The target is a BON domain-containing protein from Spirosoma, possibly a single domain of it: MNSIPDEEQLKKNVEDRIREAILAIEPDAQVTVSVDMRTGKVVVEGADDDLVNRAIDSIPSSDSSDE

The starting binder is a nanobody (VHH): EVQLVESGGGLVQPGGSLRLSCAASGRTSSIKVMAWFRQAPGQEREFVAGINLSLGIILYADSVRGRFTNSRDNSKNTLYLQMNSLRAEDTAVYYCAAARRAYGGEMTDPDYYDYWGQGTLVTVSS

Computed backbone of the complex, before any changes:
């Protein structure tokens, strides 16, 4: 019934998190975020480097969440 | 500036394990991505494993997936590479690399990285 494509869900989660962080700073931004899971490349369209960097800096580090 | 120092290399039999460490010092708050590369004699430097610290992306080369695990100790600014089920073809000098950019580049591309360690030799031999 349900299938969970791990890579596609991880990709979407990262893209959504970046977009949400950008919108938290600039609510009217029209941004597209793309993550290539084979190379780890992240591309953001519709926001300048300063906005993207500020948004990413606002995201908590995720590698500290091991339980 | 950032300095990276690798340790943990050595001689191990096939099927064995080693744990590599990469200690970062200096302006470590500027580091957004960390990775391991390796280079065997006569070969180009190749990506092994990496972590985008800002975004939580963890990536492994296909040749090591399932055998190697990347991890980080935030309190020690140290990146680890746990290498299990080692094979002769894993013999190489292993380099730690770090990048200041959190996006816009390929983690698998050595040109993405701003800082490099001097390397630690891993030899897998009977």
């Amino acid at each position: 019934m349900n299938s969970i494509p791990d890579e596609e869900q991880l990709k979407k989660n990262v893209e959504d998190r970046i977009r949400e962080a950008i919108l938290a700073i600039e609510p009217d931004a029209q941004v597209t975020v793309s993550v290539d899971m084979r190379t780890g490349k992240v591309v953001v369209e519709g926001a300048d480097d300063d906005l993207v960097n500020r948004a990413i800096d606002s995201i908590p580090s995720s590698d500290s969440s091991d339980e | 500036e950032v300095q990276l120092v690798e340790s943990g290399g050595g001689l191990v039999q096939p099927g064995g394990s080693l744990r590599l460490s990469c200690a970062a010092s200096g302006r470590t708050s500027s580091i957004k991505v960390m990775a391991w590369f390796r280079q065997a004699p006569g070969q180009e430097r190749e990506f092994v494993a990496g972590i985008n610290l800002s975004l939580g992306i963890i990536l492994y080369a296909d040749s090591v997936r399932g055998r190697f695990t990347n991890s980080r100790d935030n309190s020690k600014n140290t990146l680890y590479l746990q290498m299990n089920s080692l094979r002769a073809e894993d013999t190489a000098v292993y380099y730690c690399a770090a990048a200041r950019r959190a996006y816009g580049g390929e983690m698998t591309d050595p040109d993405y990285y701003d800082y490099w360690g001097q390397g630690t030799l891993v030899t897998v031999s009977s």

The site combines helical residues of the target (Val14, Ile18, Asp49, Val52, Ile56), a strand (Gly40 to Val42) and loop residues (Arg38, Thr39, Ser62, Asp63). The nanobody engages it mainly through CDR2 and CDR3. Numbering is sequential along each chain; substituted residues are the binder's, and their contact partners are the target's. All structures and effects on binding are computational judgements of a predicted interface, not measurements. Each variant is built on, and compared with, the best design so far, called the template.

L53W+L59W+Y103S alters CDR2's Leu53, which grazes Ser62 and Asp63, and Leu59, which rests on Arg38 and Thr39. It also replaces CDR3's Tyr103, which lies against Val42, Val52 and Ile56 and hydrogen-bonds to Asp49. Binding is predicted to weaken greatly, and no reliable pose emerges. Serine probably cannot fill the tyrosine's place, though the tryptophans may also interfere.

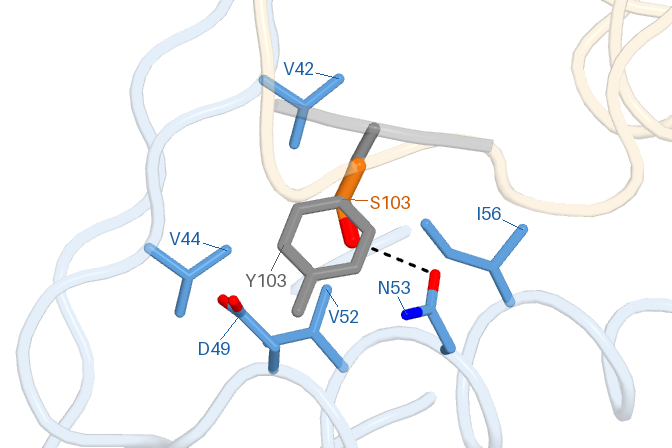
Y103S beside target Val42, Asp49 and Ile56, with the old side chain gray, the new one orange and target residues blue. Dashes in these pictures mark polar contacts in a single prediction; the description keeps to bonds found in a majority of the models.

L55S+Y103L+G104L changes Tyr103 together with Leu55, which contacts Ile18, Val42 and Ile56, and Gly104, whose backbone pairs with that of Val42. This variant is predicted to bind far worse and cannot be placed with confidence. Lost hydrophobic surface and crowding beside the strand are both plausible causes.

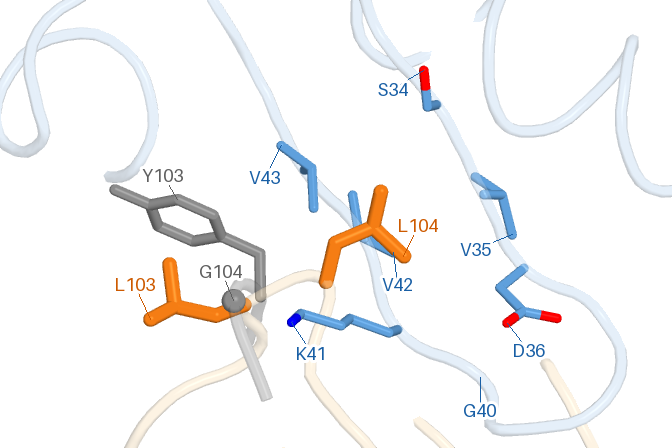
Y103L+G104L laid onto the template's pose, near target Gly40, Lys41 and Val42.

Y103N+E106Q pairs another replacement of the tyrosine with one at Glu106, which lies along Thr39 and Lys41. Affinity is expected to fall. Gln106 keeps both neighbours, but Asn103 retains only Ile56, suggesting that it is too short and polar for this patch.

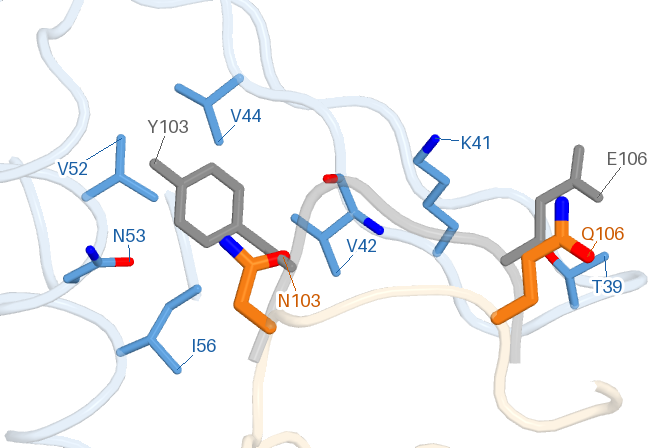
Y103N+E106Q with target Thr39, Lys41, Val42 and Ile56.

Y103R+G105R+E106D revisits those positions and adds Gly105, which skims the strand. The combination is predicted to impair binding. Arg103 gains a salt bridge to Asp49 and a hydrogen bond to the Val42 backbone, but Asp106 loses Lys41. Binder Leu55 and Ala102 also leave target Ile56, and binder Lys32 loses its salt bridge to target Asp57. The new polar bonds apparently do not repay these losses.

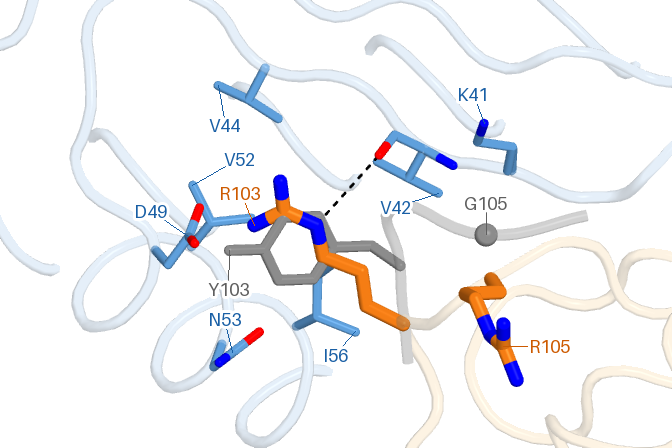
Y103R+G105R with target Lys41, Val42 and Asp49.

K32Y+Y103L replaces that salt-bridging CDR1 lysine along with Tyr103. By the score, it is far inferior. Tyr32 touches Ile56 and hydrogen-bonds to Asp57, while Leu103 meets Val42, Val44, Val52 and Ile56 but not Asp49. Hydrophobic contact alone may be insufficient at 103, although the lost salt bridge could also matter.

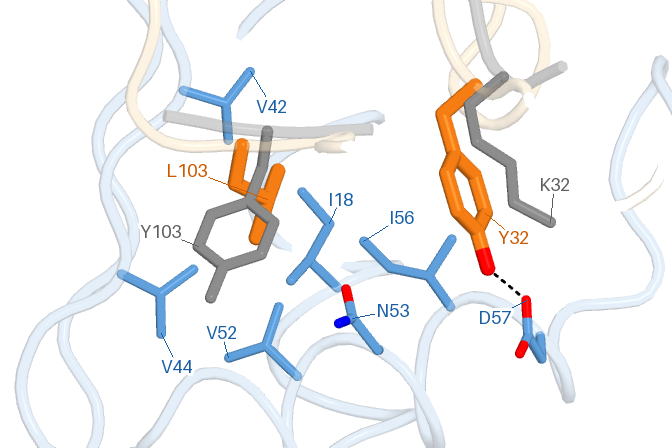
K32Y+Y103L with target Val42, Val52, Ile56 and Asp57.

L55I+I57L swaps isomers in CDR2, at Leu55 in its hydrophobic patch and at Ile57, which contacts Val14. The pair is predicted to strengthen binding and becomes the template. The pose shifts: Ile55 meets Val14, Ile18 and Ile56 and makes a backbone hydrogen bond with Arg17, while Leu57 reaches Leu10, Val14, Val35, Met37 and Gly40. Better burial between helix and strand seems to outweigh losing the Lys32 salt bridge and the Gly104 backbone pairing.

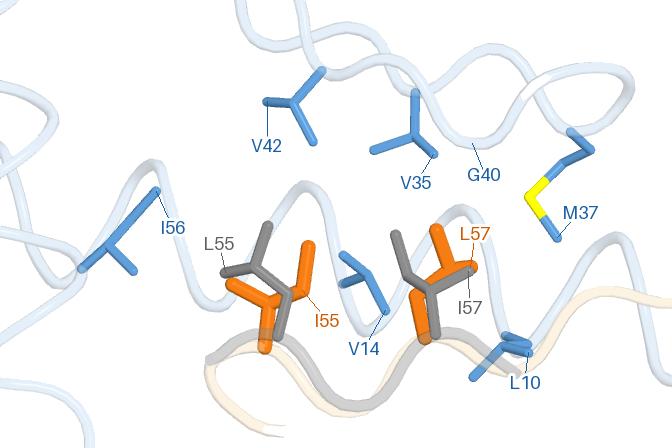
L55I+I57L among target Leu10, Val14, Val35, Met37 and Ile56.

S54P+G105P puts prolines at Ser54, marginally in contact with target Ile56 and Ile59, and at Gly105 beside the strand. A large drop in affinity is expected. Pro54 settles against Ile56, and binder Leu57 loses Val35. These small changes explain little; proline may restrict backbone conformations that the loops need.

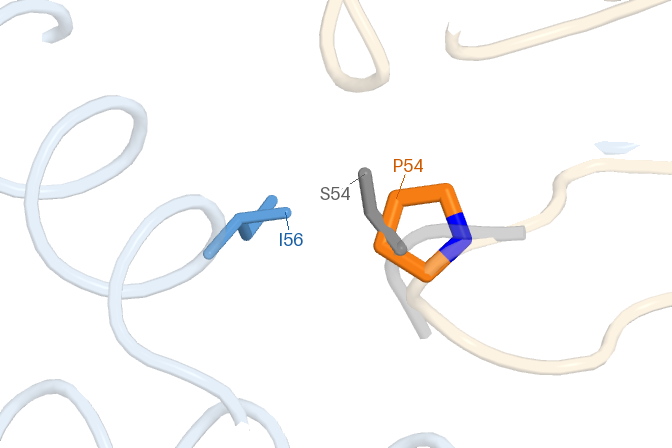
S54P beside target Ile56.

I55L+L57S+I58H+L59Y alters the newly installed pair, Ile58 at the fringe of Leu10 and Met37, and Leu59, now against Met37, Arg38 and Thr39. Binding is predicted to be much weaker. Leu55 loses Ile56, Ser57 only brushes Val14, His58 has no lasting partner, and Tyr59 meets Met37 and Gly40. Vacating the hydrophobic space at 57 is a likely contributor, as is binder Arg65 approaching the like-charged target Arg38.

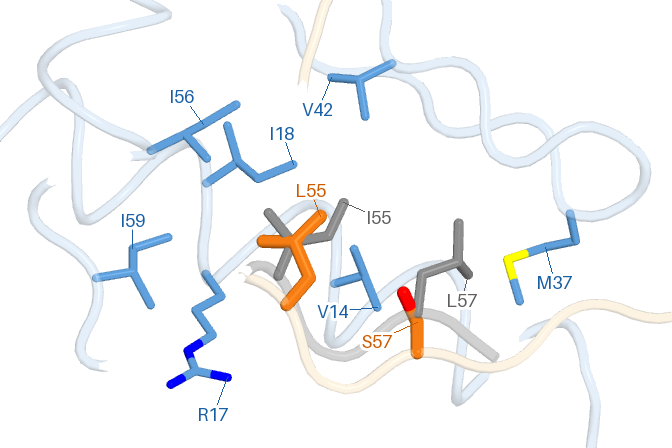
I55L+L57S with target Val14, Ile18, Met37 and Ile56.

L53H+S54W+L59I changes Leu53, loosely beside Ser61 and Ser62, the peripheral Ser54, and Leu59 on the Met37 loop. The variant is predicted to bind worse. His53 remains peripheral, Trp54 lies against Ile56 and hydrogen-bonds to its backbone, and Ile59 exchanges Arg38 for Gly40. Binder Leu57 loses Leu10, but the contacts identify no clear cause.

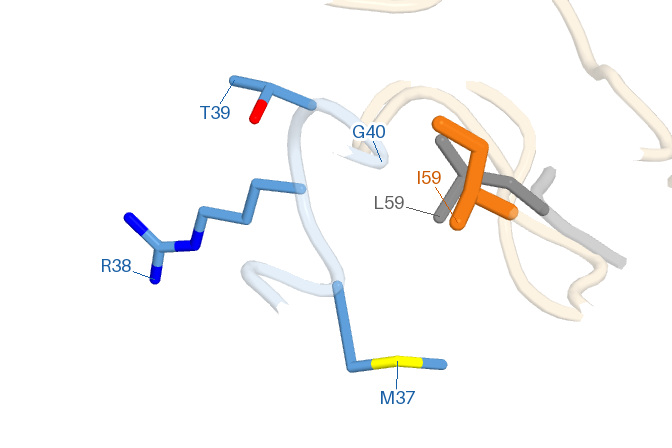
L59I with target Met37, Arg38, Thr39 and Gly40.

L57V+L59D+Y103K+M107V replaces three hydrophobic contact residues along with Met107, which touches Gly40 and pairs its backbone with Thr39. It is predicted to impair binding severely, leaving no dependable pose. Shortening residue 57 while placing charges against largely nonpolar surfaces probably disturbs both loops.

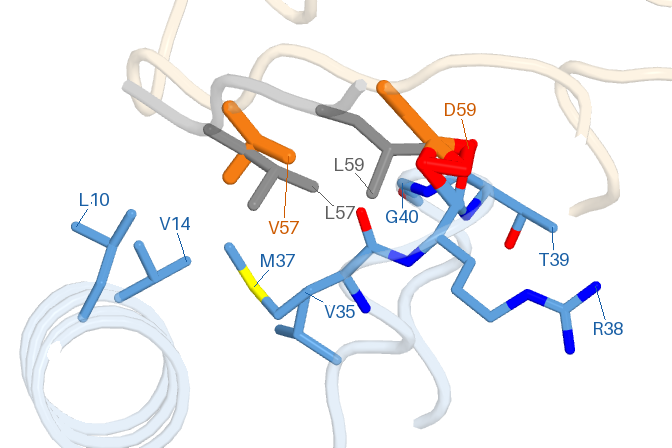
L57V+L59D with target Val14, Val35, Met37 and Arg38.

L57E+Y103D introduces acids at Leu57, between helix and strand, and Tyr103, beside Asp49. Affinity is expected to be greatly reduced, and the binder's placement becomes uncertain. Burying carboxylates is costly, and Asp103 could also repel target Asp49.

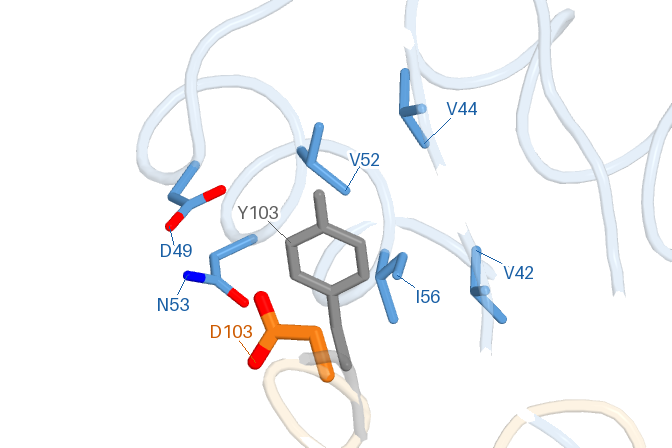
Y103D laid onto the template's pose, near target Val42, Asp49 and Val52.

L53M+R100K+Y103W+E106Y changes the peripheral Leu53, the uninvolved Arg100, Tyr103 in its patch and Glu106 along Thr39 and Lys41. Superior by the score, this variant becomes the template. Trp103 keeps the tyrosine's neighbours but hydrogen-bonds to target Asn53 instead of Asp49. Tyr106 retains Thr39 and Lys41, Met53 pairs its backbone with Ser62, and Lys100 makes no persistent contact. Broader aromatic surfaces may help, but no substitution can be credited individually.

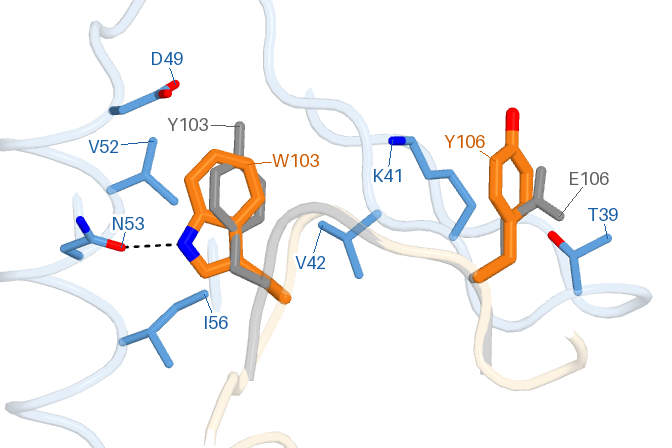
Y103W+E106Y with target Thr39, Lys41, Val42, Asn53 and Ile56.

L59E+Y106S alters Leu59 and Tyr106, which both contact Thr39. It is predicted to weaken binding sharply. Both new residues only graze the target, and the pose shifts. The Lys32 salt bridge and Gly104 pairing return, but Ile55 loses Ile56 and Leu57 loses Leu10 and Val14. Contact with the Thr39 loop may therefore help keep CDR2 seated.

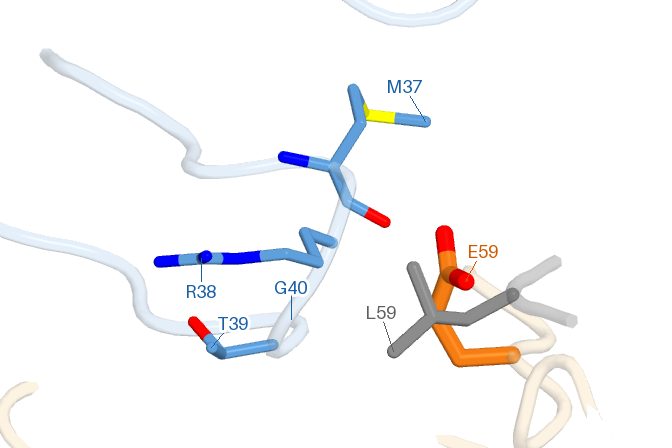
L59E with target Met37, Arg38, Thr39 and Gly40.

S54A+G56Y+L59I changes the peripheral Ser54, Leu59 on the Met37 loop, and Gly56, which lightly touches Leu10, Val14, Arg17 and Ser62. These substitutions are expected to enhance affinity and are carried forward. Tyr56 lies against target Arg17, Ile59 and Ser62 and hydrogen-bonds to the backbones of Pro60 and Ser62. Ala54 stays peripheral, while binder Ile59 meets Met37, Thr39 and Gly40. The tyrosine, filling space that glycine left open, is the likeliest contributor, though its effect is not isolated.

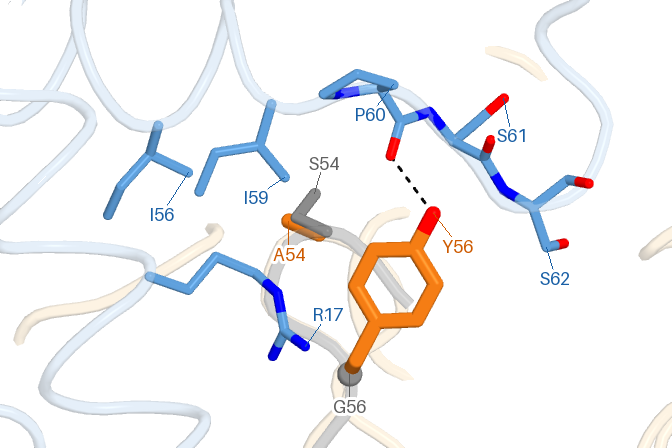
S54A+G56Y with target Arg17, Ile59, Pro60 and Ser62.

I55T+Y56A+I58P replaces that tyrosine, Ile55 against Val14, Ile18 and Ile56, and the marginal Ile58. The result is predicted to bind far worse. Thr55 keeps Ile18 and the Arg17 bond but loses Val14 and Ile56, and Ala56 scarcely reaches Arg17. Pro58 gains Leu10, while a salt bridge from binder Arg65 to target Glu7 disappears. The smaller side chains probably leave too much surface uncovered.

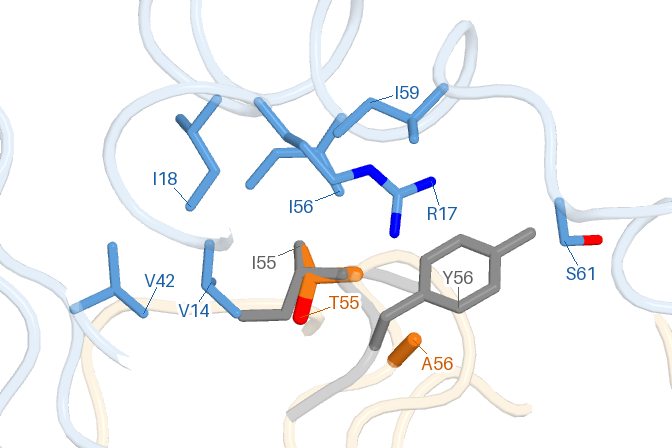
I55T+Y56A with target Val14, Arg17, Ile18 and Ile56.

A54G+I59F trims the peripheral Ala54 and enlarges binder Ile59, which contacts Met37, Thr39 and Gly40. A large loss of affinity is expected. Gly54 keeps the same slight contacts, and Phe59 loses Met37, although binder Asp62 gains a salt bridge to target Arg38. The ring may fit poorly, or glycine may loosen CDR2.

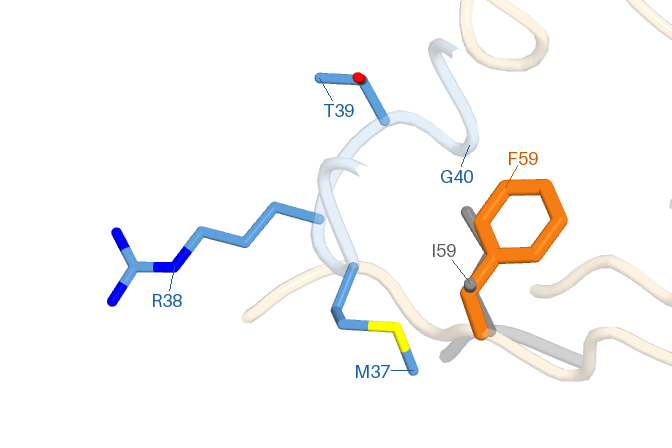
I59F with target Met37, Thr39 and Gly40.

L57W+G104W+G105Q+M107E changes the buried Leu57 and the CDR3 residues along the strand: Gly104, now making a backbone hydrogen bond with Lys41, its neighbour Gly105, and Met107 at Thr39 and Gly40. Binding is predicted to deteriorate greatly, with no credible pose. The tryptophans probably need more room than these close approaches allow.

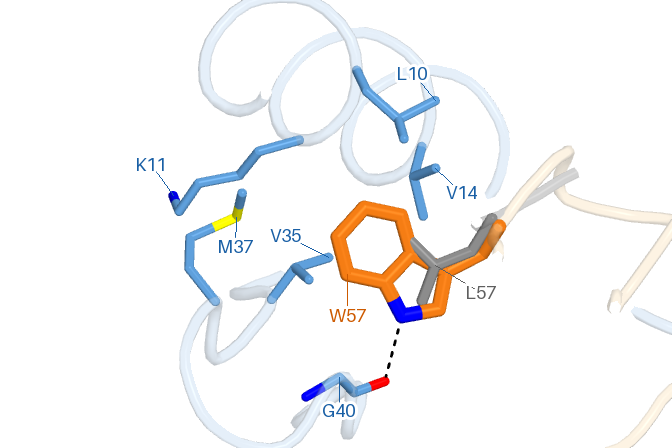
L57W among target Val14, Val35, Met37 and Gly40.

I59K+M107L alters binder Ile59 and Met107, both next to Thr39 and Gly40. It is much inferior by the score. Leu107 preserves the methionine's contacts, whereas Lys59 leaves Thr39 and Gly40, hydrogen-bonds to the Met37 backbone and lies against Arg38. That loss of contact and the neighbouring positive charges make lysine the likelier cause.

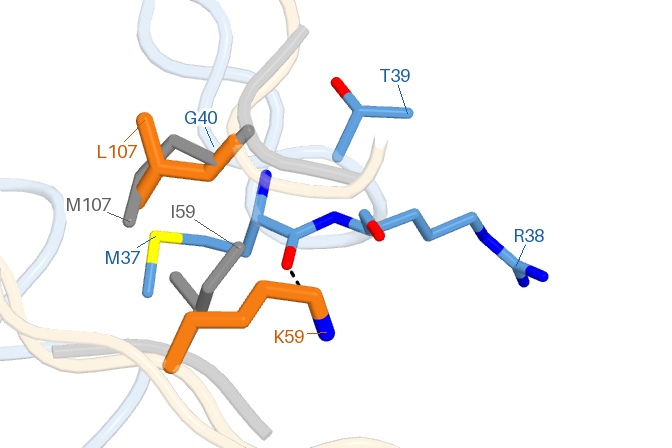
I59K+M107L with target Met37, Arg38, Thr39 and Gly40.

I55L+Y56G+W103Y+G105E restores the starting residues at Ile55, Tyr56 and Trp103, which all contact the target's helices, and adds an acid at Gly105 beside the strand. This is predicted to impair binding heavily. Leu55 loses Val14 and the Arg17 bond, Gly56 gives up the tyrosine's contacts, and Tyr103 keeps its hydrophobic neighbours without the Asn53 bond. Glu105 only skims the strand, so the reversions probably account for much of the decline.

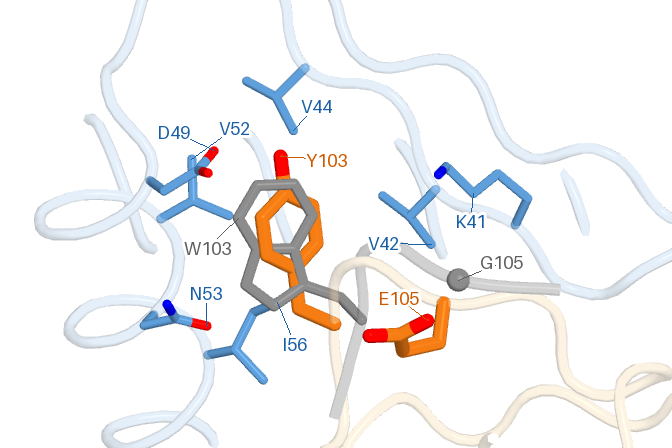
W103Y+G105E with target Lys41, Val42, Asn53 and Ile56.

The best design carries L53M+S54A+L55I+G56Y+I57L+L59I+R100K+Y103W+E106Y and is predicted, with a confidently modelled interface, to bind far better than the starting nanobody: EVQLVESGGGLVQPGGSLRLSCAASGRTSSIKVMAWFRQAPGQEREFVAGINMAIYLIIYADSVRGRFTNSRDNSKNTLYLQMNSLRAEDTAVYYCAAAKRAWGGYMTDPDYYDYWGQGTLVTVSS

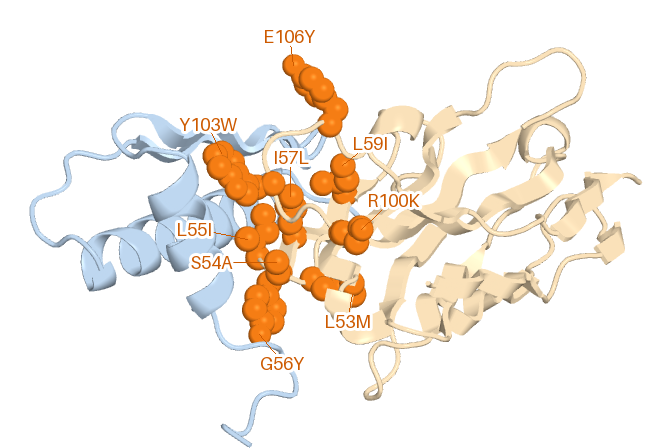
The final complex, with the target pale blue, the binder pale orange and side chains that differ from the start as orange spheres.

For this target, the predictions favor a closely fitted hydrophobic CDR2, although every preference is inferred from combined substitutions. Binder position 55 suits isoleucine against target Val14, Ile18 and Ile56, and position 57 suits leucine among Val14, Val35, Met37 and Gly40. Position 56 suits a tyrosine spanning Arg17 and the Pro60 to Ser62 loop, while 59 suits isoleucine or leucine beside Met37 and Thr39.

In CDR3, they favor a large aromatic with a hydrogen-bond donor at 103, tryptophan in the best design, covering target Val42, Val52 and Ile56. Tyrosine at 106 lies along Thr39 and Lys41, and glycines at 104 and 105 with methionine at 107 keep the backbone close to the strand. The predictions disfavor charges at 57, 59 or 103, small polar residues at 55, 57 or 103, aromatic rings at 57 or 59, and bulk at 104. New salt bridges generally do not appear to compensate for lost hydrophobic fit.